Biochemist: The target is a phage tail assembly protein from Bacillota, possibly just one domain of it.

Target sequence: MAKKYLPITLDKTRNLSYGMVALMKIEKKLGKPFAKLDFENEMTYEEIANILWAGLSHEDPTLTPEKVAELIDEYSDIQTAVEAMGQAMQDAFGSKNAPGATN

Starting minibinder: SEEEEEEEKEKKIKALNEAIEELRDEIKELLKKLKKKKKELKKADDDEKEEIRAEIIKIELRLIALFLKLYKLAMELAEVENQ

This is the structural model for those sequences.
């Protein structure tokens, strides 16, 4: 079965995917419960880099959050990165692989 | 007693399913708002674009938080159902 990926342009075209493994990586990196996430105007670059990194790790496990931050600075911007992350998560929510989708 | 334990488990399952449904409804509302804001951005003049982009990023960040919460609740539901 084909997975849905969201392309993002960095040093090259890379593919975002937010499955269960990516979500576990995010939770571990953020060190706080998802219930406390409020990203309106207080999200740090570190948090953005961690979340984007988790979505890219399936394709390139050599990436680090620090490298991803460098790639955003060099090839993109924070607004574009957040938009791509949100769209990639929308894709995961709408797929049959999303938690609770079958019930 | 066994009846009390099973009743408590069923209450937890019902509460988790209700919370999941509420999150899904909130996500649907935000996705509609996001789609509308993206259409507004295409029609906006240069002065309006900056404010609309800021609104879009706030909606995207909110959606990210809600998706993460949704996955957490789904994991909790699966854990309770295995008890």
């Amino acid at each position: 079965m084909a997975k849905k990926y969201l392309p993002i342009t960095l040093d090259k075209t890379r593919n975002l995917s937010y499955g269960m493994v990516a979500l576990m990586k995010i939770e571990k990196k953020l060190g706080k419960p998802f219930a406390k996430l409020d990203f309106e105007n207080e999200m740090t670059y570190e948090e953005i880099a961690n979340i984007l990194w988790a979505g890219l790790s399936h394709e390139d496990p050599t990436l680090t959050p620090e490298k991803v931050a460098e790639l955003i600075d060099e090839y993109s911007d924070i607004q574009t990165a957040v938009e791509a992350m949100g769209q990639a998560m929308q894709d995961a929510f709408g797929s049959k692989n999303a938690p609770g989708a079958t019930n | 007693s066994e009846e009390e334990e099973e009743e408590e488990k069923e209450k937890k399952i019902k509460a988790l399913n209700e919370a999941i449904e509420e999150l899904r409804d909130e996500i649907k509302e935000l996705l509609k708002k996001l789609k509308k804001k993206k259409k507004e951005l295409k029609k906006a003049d240069d002065d309006e674009k900056e404010e609309i982009r800021a609104e879009i990023i706030k909606i995207e960040l909110r959606l990210i938080a809600l998706f993460l919460k949704l996955y957490k609740l789904a994991m909790e539901l699966a854990e309770v159902e295995n008890q």

Structural biologist: Every structure and outcome here comes from computer prediction, with nothing measured at the bench.

Biochemist: The first step is R53->N/L61->F/L68->V in the binder's second helix. What do the original residues touch?

Structural biologist: On the target, R53 meets Q79, L61 meets M43 and V82, and L68 nestles among I26, F34, L37 and M89. The modelled interface deteriorates sharply. No reliable placement emerges, and the three swaps can't be judged separately.

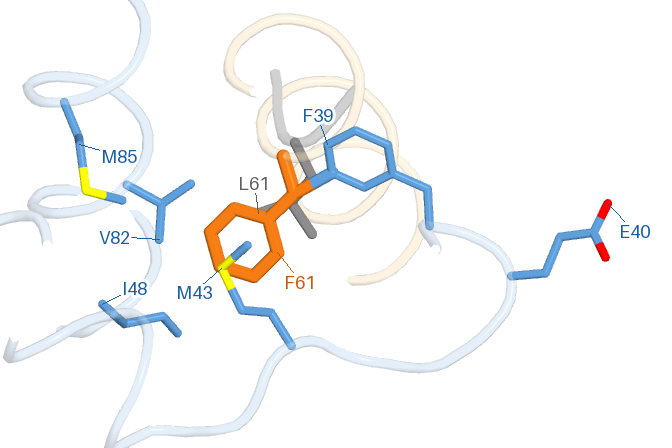
L61->F near target F39, M43 and V82, with the old side chain gray, the new one orange and target residues blue. Throughout, dashed lines are the polar contacts of just the one model drawn; some don't hold up in repeat predictions, and the text doesn't count them.

Biochemist: What about L68->Y alone, in that same hydrophobic pocket?

Structural biologist: The design is less likely to bind, by the model. Its position is uncertain, but tyrosine may be too bulky or polar for the site.

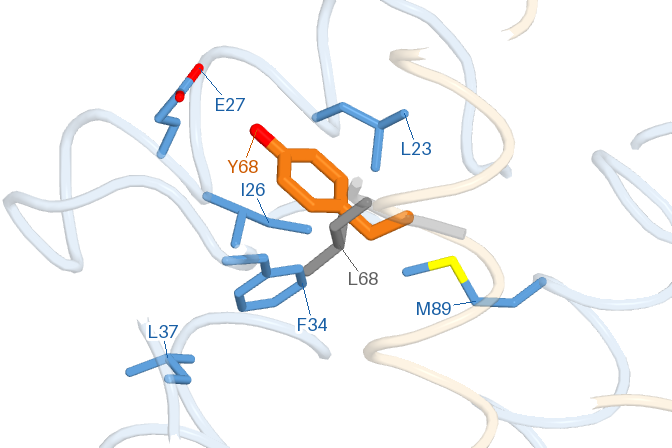
L68->Y among target I26, F34, L37 and M89.

Biochemist: And L68->I/K69->R/L70->R?

Structural biologist: Beside the pocket leucine, K69 lies against target F34 and A35, and L70 against target F93. The modelled interaction gets much weaker, with no dependable pose. Reshaping the pocket residue or putting charge beside an aromatic ring could each contribute.

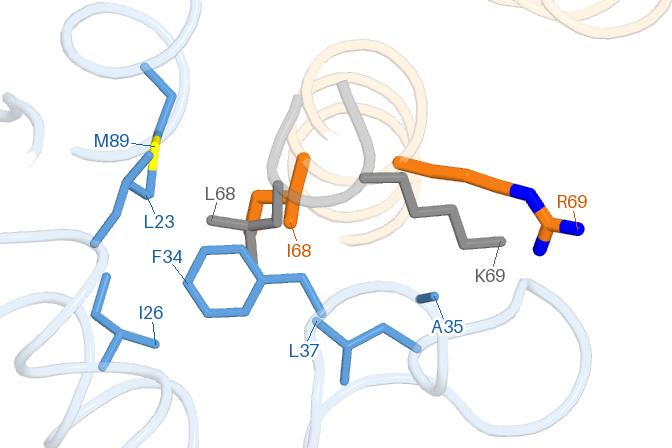
L68->I and K69->R near target I26, F34, A35 and L37.

Biochemist: How does I64->Q fare?

Structural biologist: I64 rests on target F39, M85, G86 and M89. With glutamine, the modelled interface deteriorates greatly and the binder can't be placed with confidence. A polar amide probably suits this greasy surface poorly.

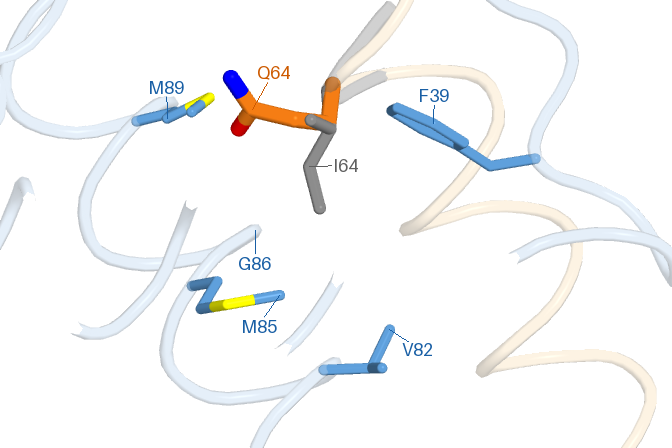
I64->Q, laid onto the earlier design's pose, near target F39, M85, G86 and M89.

Biochemist: Next is L68->R/L70->V, changing the pocket leucine and the one against target F93.

Structural biologist: By the model, this is far less likely to bind, and again no trustworthy arrangement appears. I suspect the cost of burying arginine's charge, though the shorter valine may matter too.

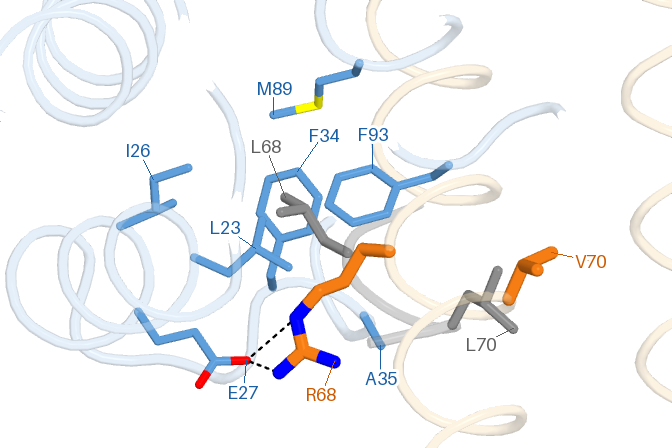
L68->R and L70->V near target I26, F34, M89 and F93.

Biochemist: What happens with N17->R/E60->T/K72->E?

Structural biologist: N17, in the binder's first helix, has no lasting target contact. E60 sits near the like-charged target E83, while K72 touches target F34 and forms a salt bridge with target E27. The modelled interface improves, making this the current lead.

R17 stays clear of the target, T60 meets target V82, and binder R53 replaces binder K38 as the salt-bridge partner of target E83. E72 hydrogen-bonds to the target backbone at F34 and A35, despite lying near the target's acidic E27. Relieved repulsion at position 60 and those backbone bonds are both plausible causes, but neither is isolated.

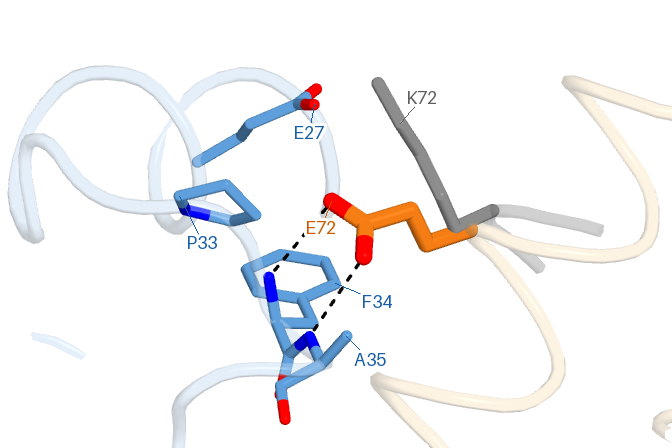
K72->E beside target E27, P33, F34 and A35.

Biochemist: Building on that lead, what about I57->A/L63->A?

Structural biologist: I57 touches target Q79, V82 and E83, while L63 only grazes target Q90. The modelled interaction is essentially unchanged, so the lead stays. A57 still reaches Q79 and V82, and binder R53 gains a salt bridge to target D77. Neither large side chain seems essential.

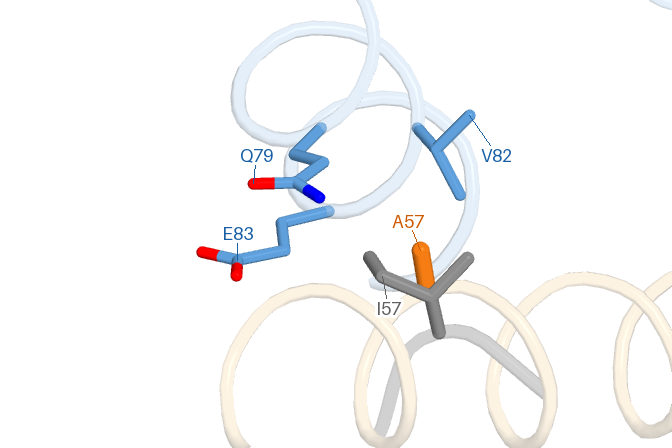
I57->A near target Q79, V82 and E83.

Biochemist: And I64->R/Y71->Q?

Structural biologist: In the current lead, I64 covers target M43, M85, G86 and M89, and Y71 meets target M20, L23, F34 and F93. The modelled interface deteriorates severely, leaving no credible pose. Both swaps put polar groups on hydrophobic surfaces, and either could be responsible.

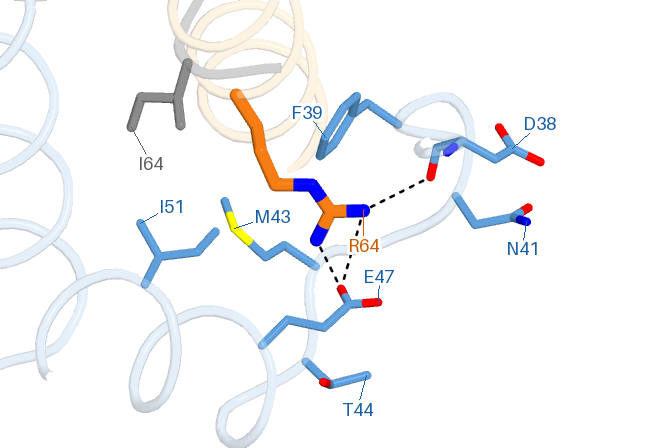
I64->R near target D38, F39, M43 and E47.

Biochemist: What does L68->V do by itself?

Structural biologist: The leucine still contacts target I26, F34, L37 and M89. Shortening it makes the modelled interaction weaker. The binder shifts, and valine meets target L23, F34 and F93 instead. Hydrophobicity alone seems insufficient without leucine's reach and shape.

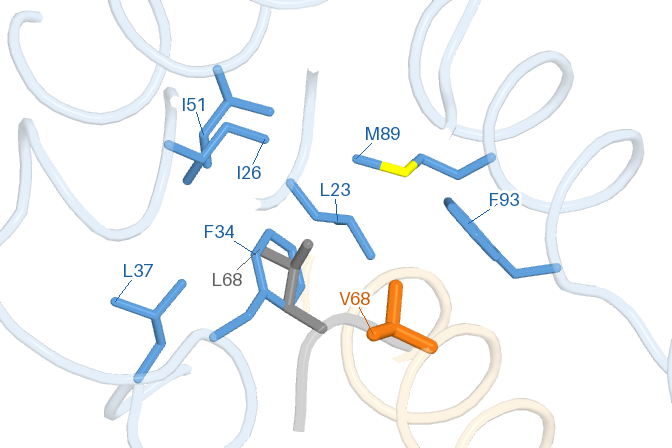
L68->V among target L23, I26, F34, L37 and F93.

Biochemist: How about R24->Q, in the binder's first helix?

Structural biologist: R24 touches A101 near the target's C-terminus. By the model, binding is about as likely as before, and the swap isn't kept. Glutamine finds no stable partner, suggesting that this contact contributes little.

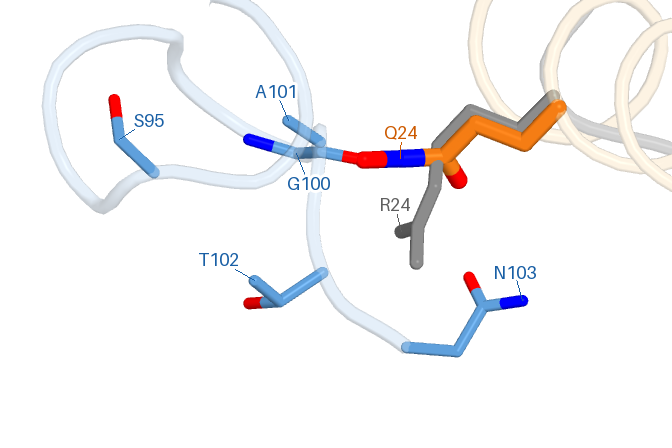
R24->Q near target G100, A101 and T102.

Biochemist: Then R53->T/F67->V?

Structural biologist: R53 pairs with target E83, and F67 spans target M89, Q90 and F93. The modelled interface deteriorates. T53 touches Q79 on the target but makes no salt bridge, and V67 retains only M89. Either loss could explain it.

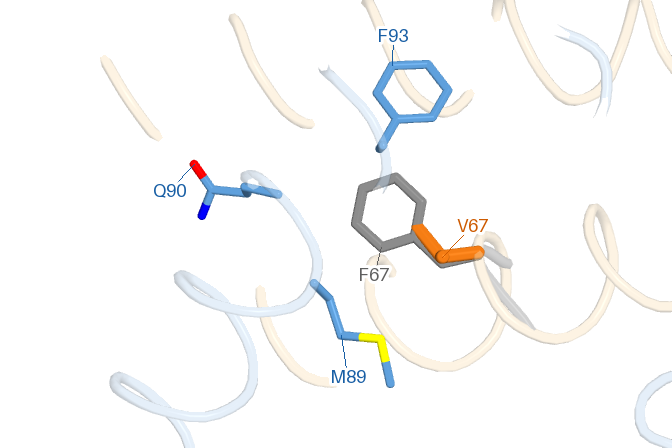
F67->V beside target M89, Q90 and F93.

Biochemist: What about Y71->L, replacing the ring against target M20, L23, F34 and F93?

Structural biologist: The design becomes much less likely to bind, by the model. Leucine keeps L23 and F93 but loses M20 and F34, and binder R53's salt bridge also disappears. A broad ring is probably needed to span this patch.

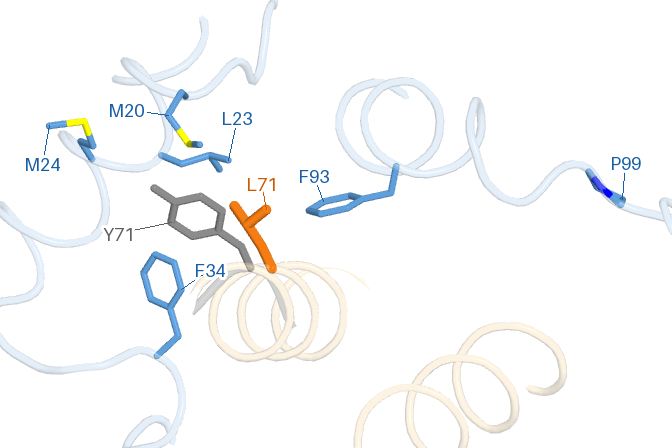
Y71->L among target M20, L23, F34 and F93.

Biochemist: And F67->Y, at the position facing target M89, Q90 and F93?

Structural biologist: The modelled interaction gets stronger, and this becomes the current lead. Tyrosine touches the same three residues, so the contacts don't explain the gain.

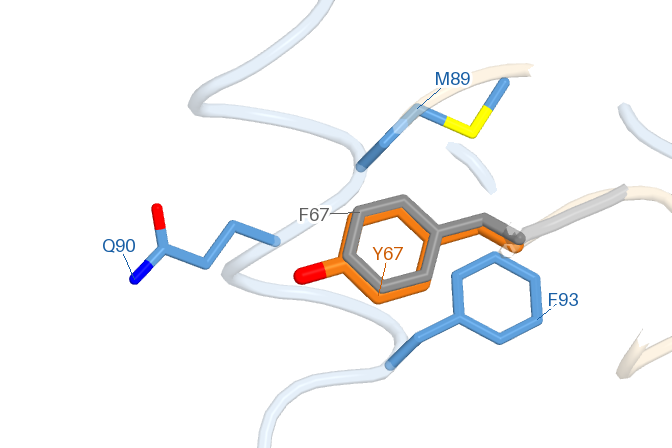
F67->Y against target M89, Q90 and F93.

Biochemist: With that tyrosine in place, what does I56->N/L68->A do?

Structural biologist: I56 just brushes target E83, while L68 occupies its usual pocket. The modelled interface deteriorates dramatically. The binder shifts, N56 has no persistent contact, and A68 reaches only target F34. An underfilled pocket would agree with the valine result, although the asparagine may contribute.

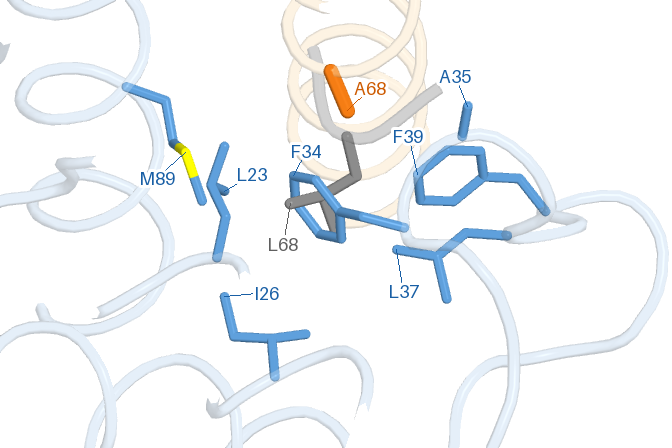
L68->A near target I26, F34, L37 and M89.

Biochemist: How does R53->K/Y67->F/L68->M compare?

Structural biologist: R53 now hydrogen-bonds to target T80 as well as pairing with target E83, while Y67 and L68 have their familiar neighbours. The modelled interaction gets weaker. K53 touches only target Q79, F67 keeps the ring's contacts, and M68 loses target L37. Undoing the favorable tyrosine swap probably matters, so methionine can't be singled out.

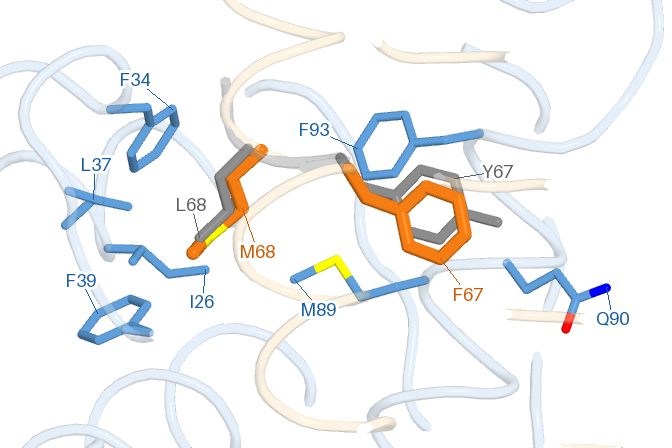
L68->M and Y67->F near target F34, L37, M89 and F93.

Biochemist: And L41->Q/R62->K?

Structural biologist: L41, in the binder's first helix, has no regular target contact, and R62, in the second, skims target E40. This design is more likely to bind, by the model, and takes over as the current lead. Q41 stays off the interface, K62 lies against target F39, and binder R53 adds a hydrogen bond to target Q79. Lysine's aliphatic stem may suit the phenylalanine ring, but the two swaps share the result.

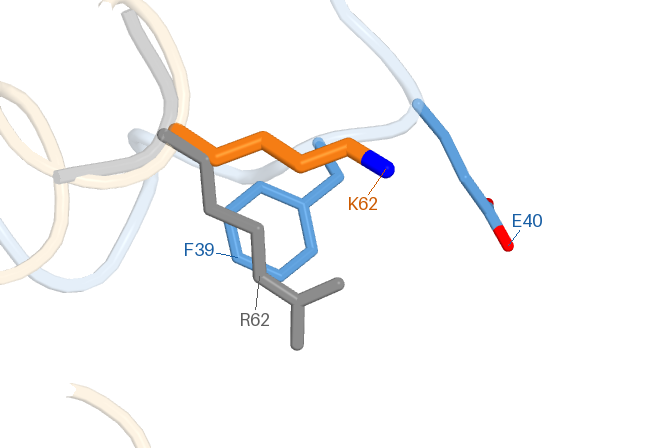
R62->K beside target F39 and E40.

Biochemist: Which design comes out best overall?

Structural biologist: That one, carrying N17->R/L41->Q/E60->T/R62->K/F67->Y/K72->E. Its interface is confidently predicted, and by the model it is far more likely to bind than the starting design.

Final sequence: SEEEEEEEKEKKIKALREAIEELRDEIKELLKKLKKKKKEQKKADDDEKEEIRAEIIKITLKLIALYLKLYELAMELAEVENQ

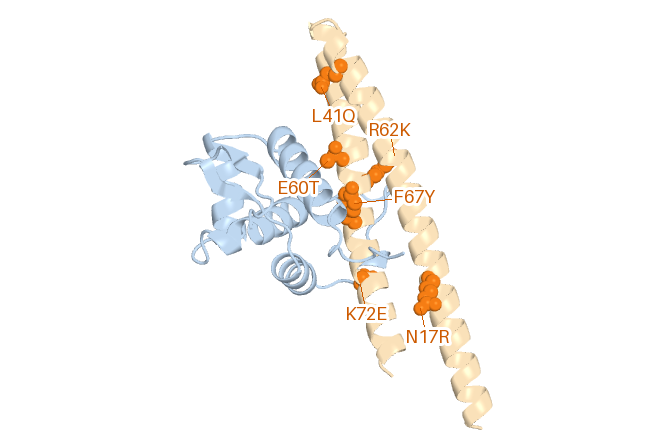
The whole final complex, with the target pale blue, the binder pale orange and side chains that differ from the start as orange spheres.

Biochemist: So what does this target want from a binder?

Structural biologist: The predictions favor a helix with a well-fitted hydrophobic face. That means leucine at binder position 68 for the target's I26, F34, L37 and M89 pocket, and isoleucine at 64 over target M85, G86 and M89. Tyrosine is preferred at both 67, against target M89, Q90 and F93, and 71, across target M20, L23, F34 and F93.

Around that core, the evidence comes from combined swaps. It favors keeping binder L61 and L70, with R53 paired to target E83, a neutral T60 nearby, K62 against target F39, and E72 bonding to the target backbone. Binder positions 24, 57 and 63 look tolerant. The predictions argue against polar or charged residues at 64 and 68, a smaller or bulkier side chain at 68, and losing the ring at 71 or, less certainly, at 67.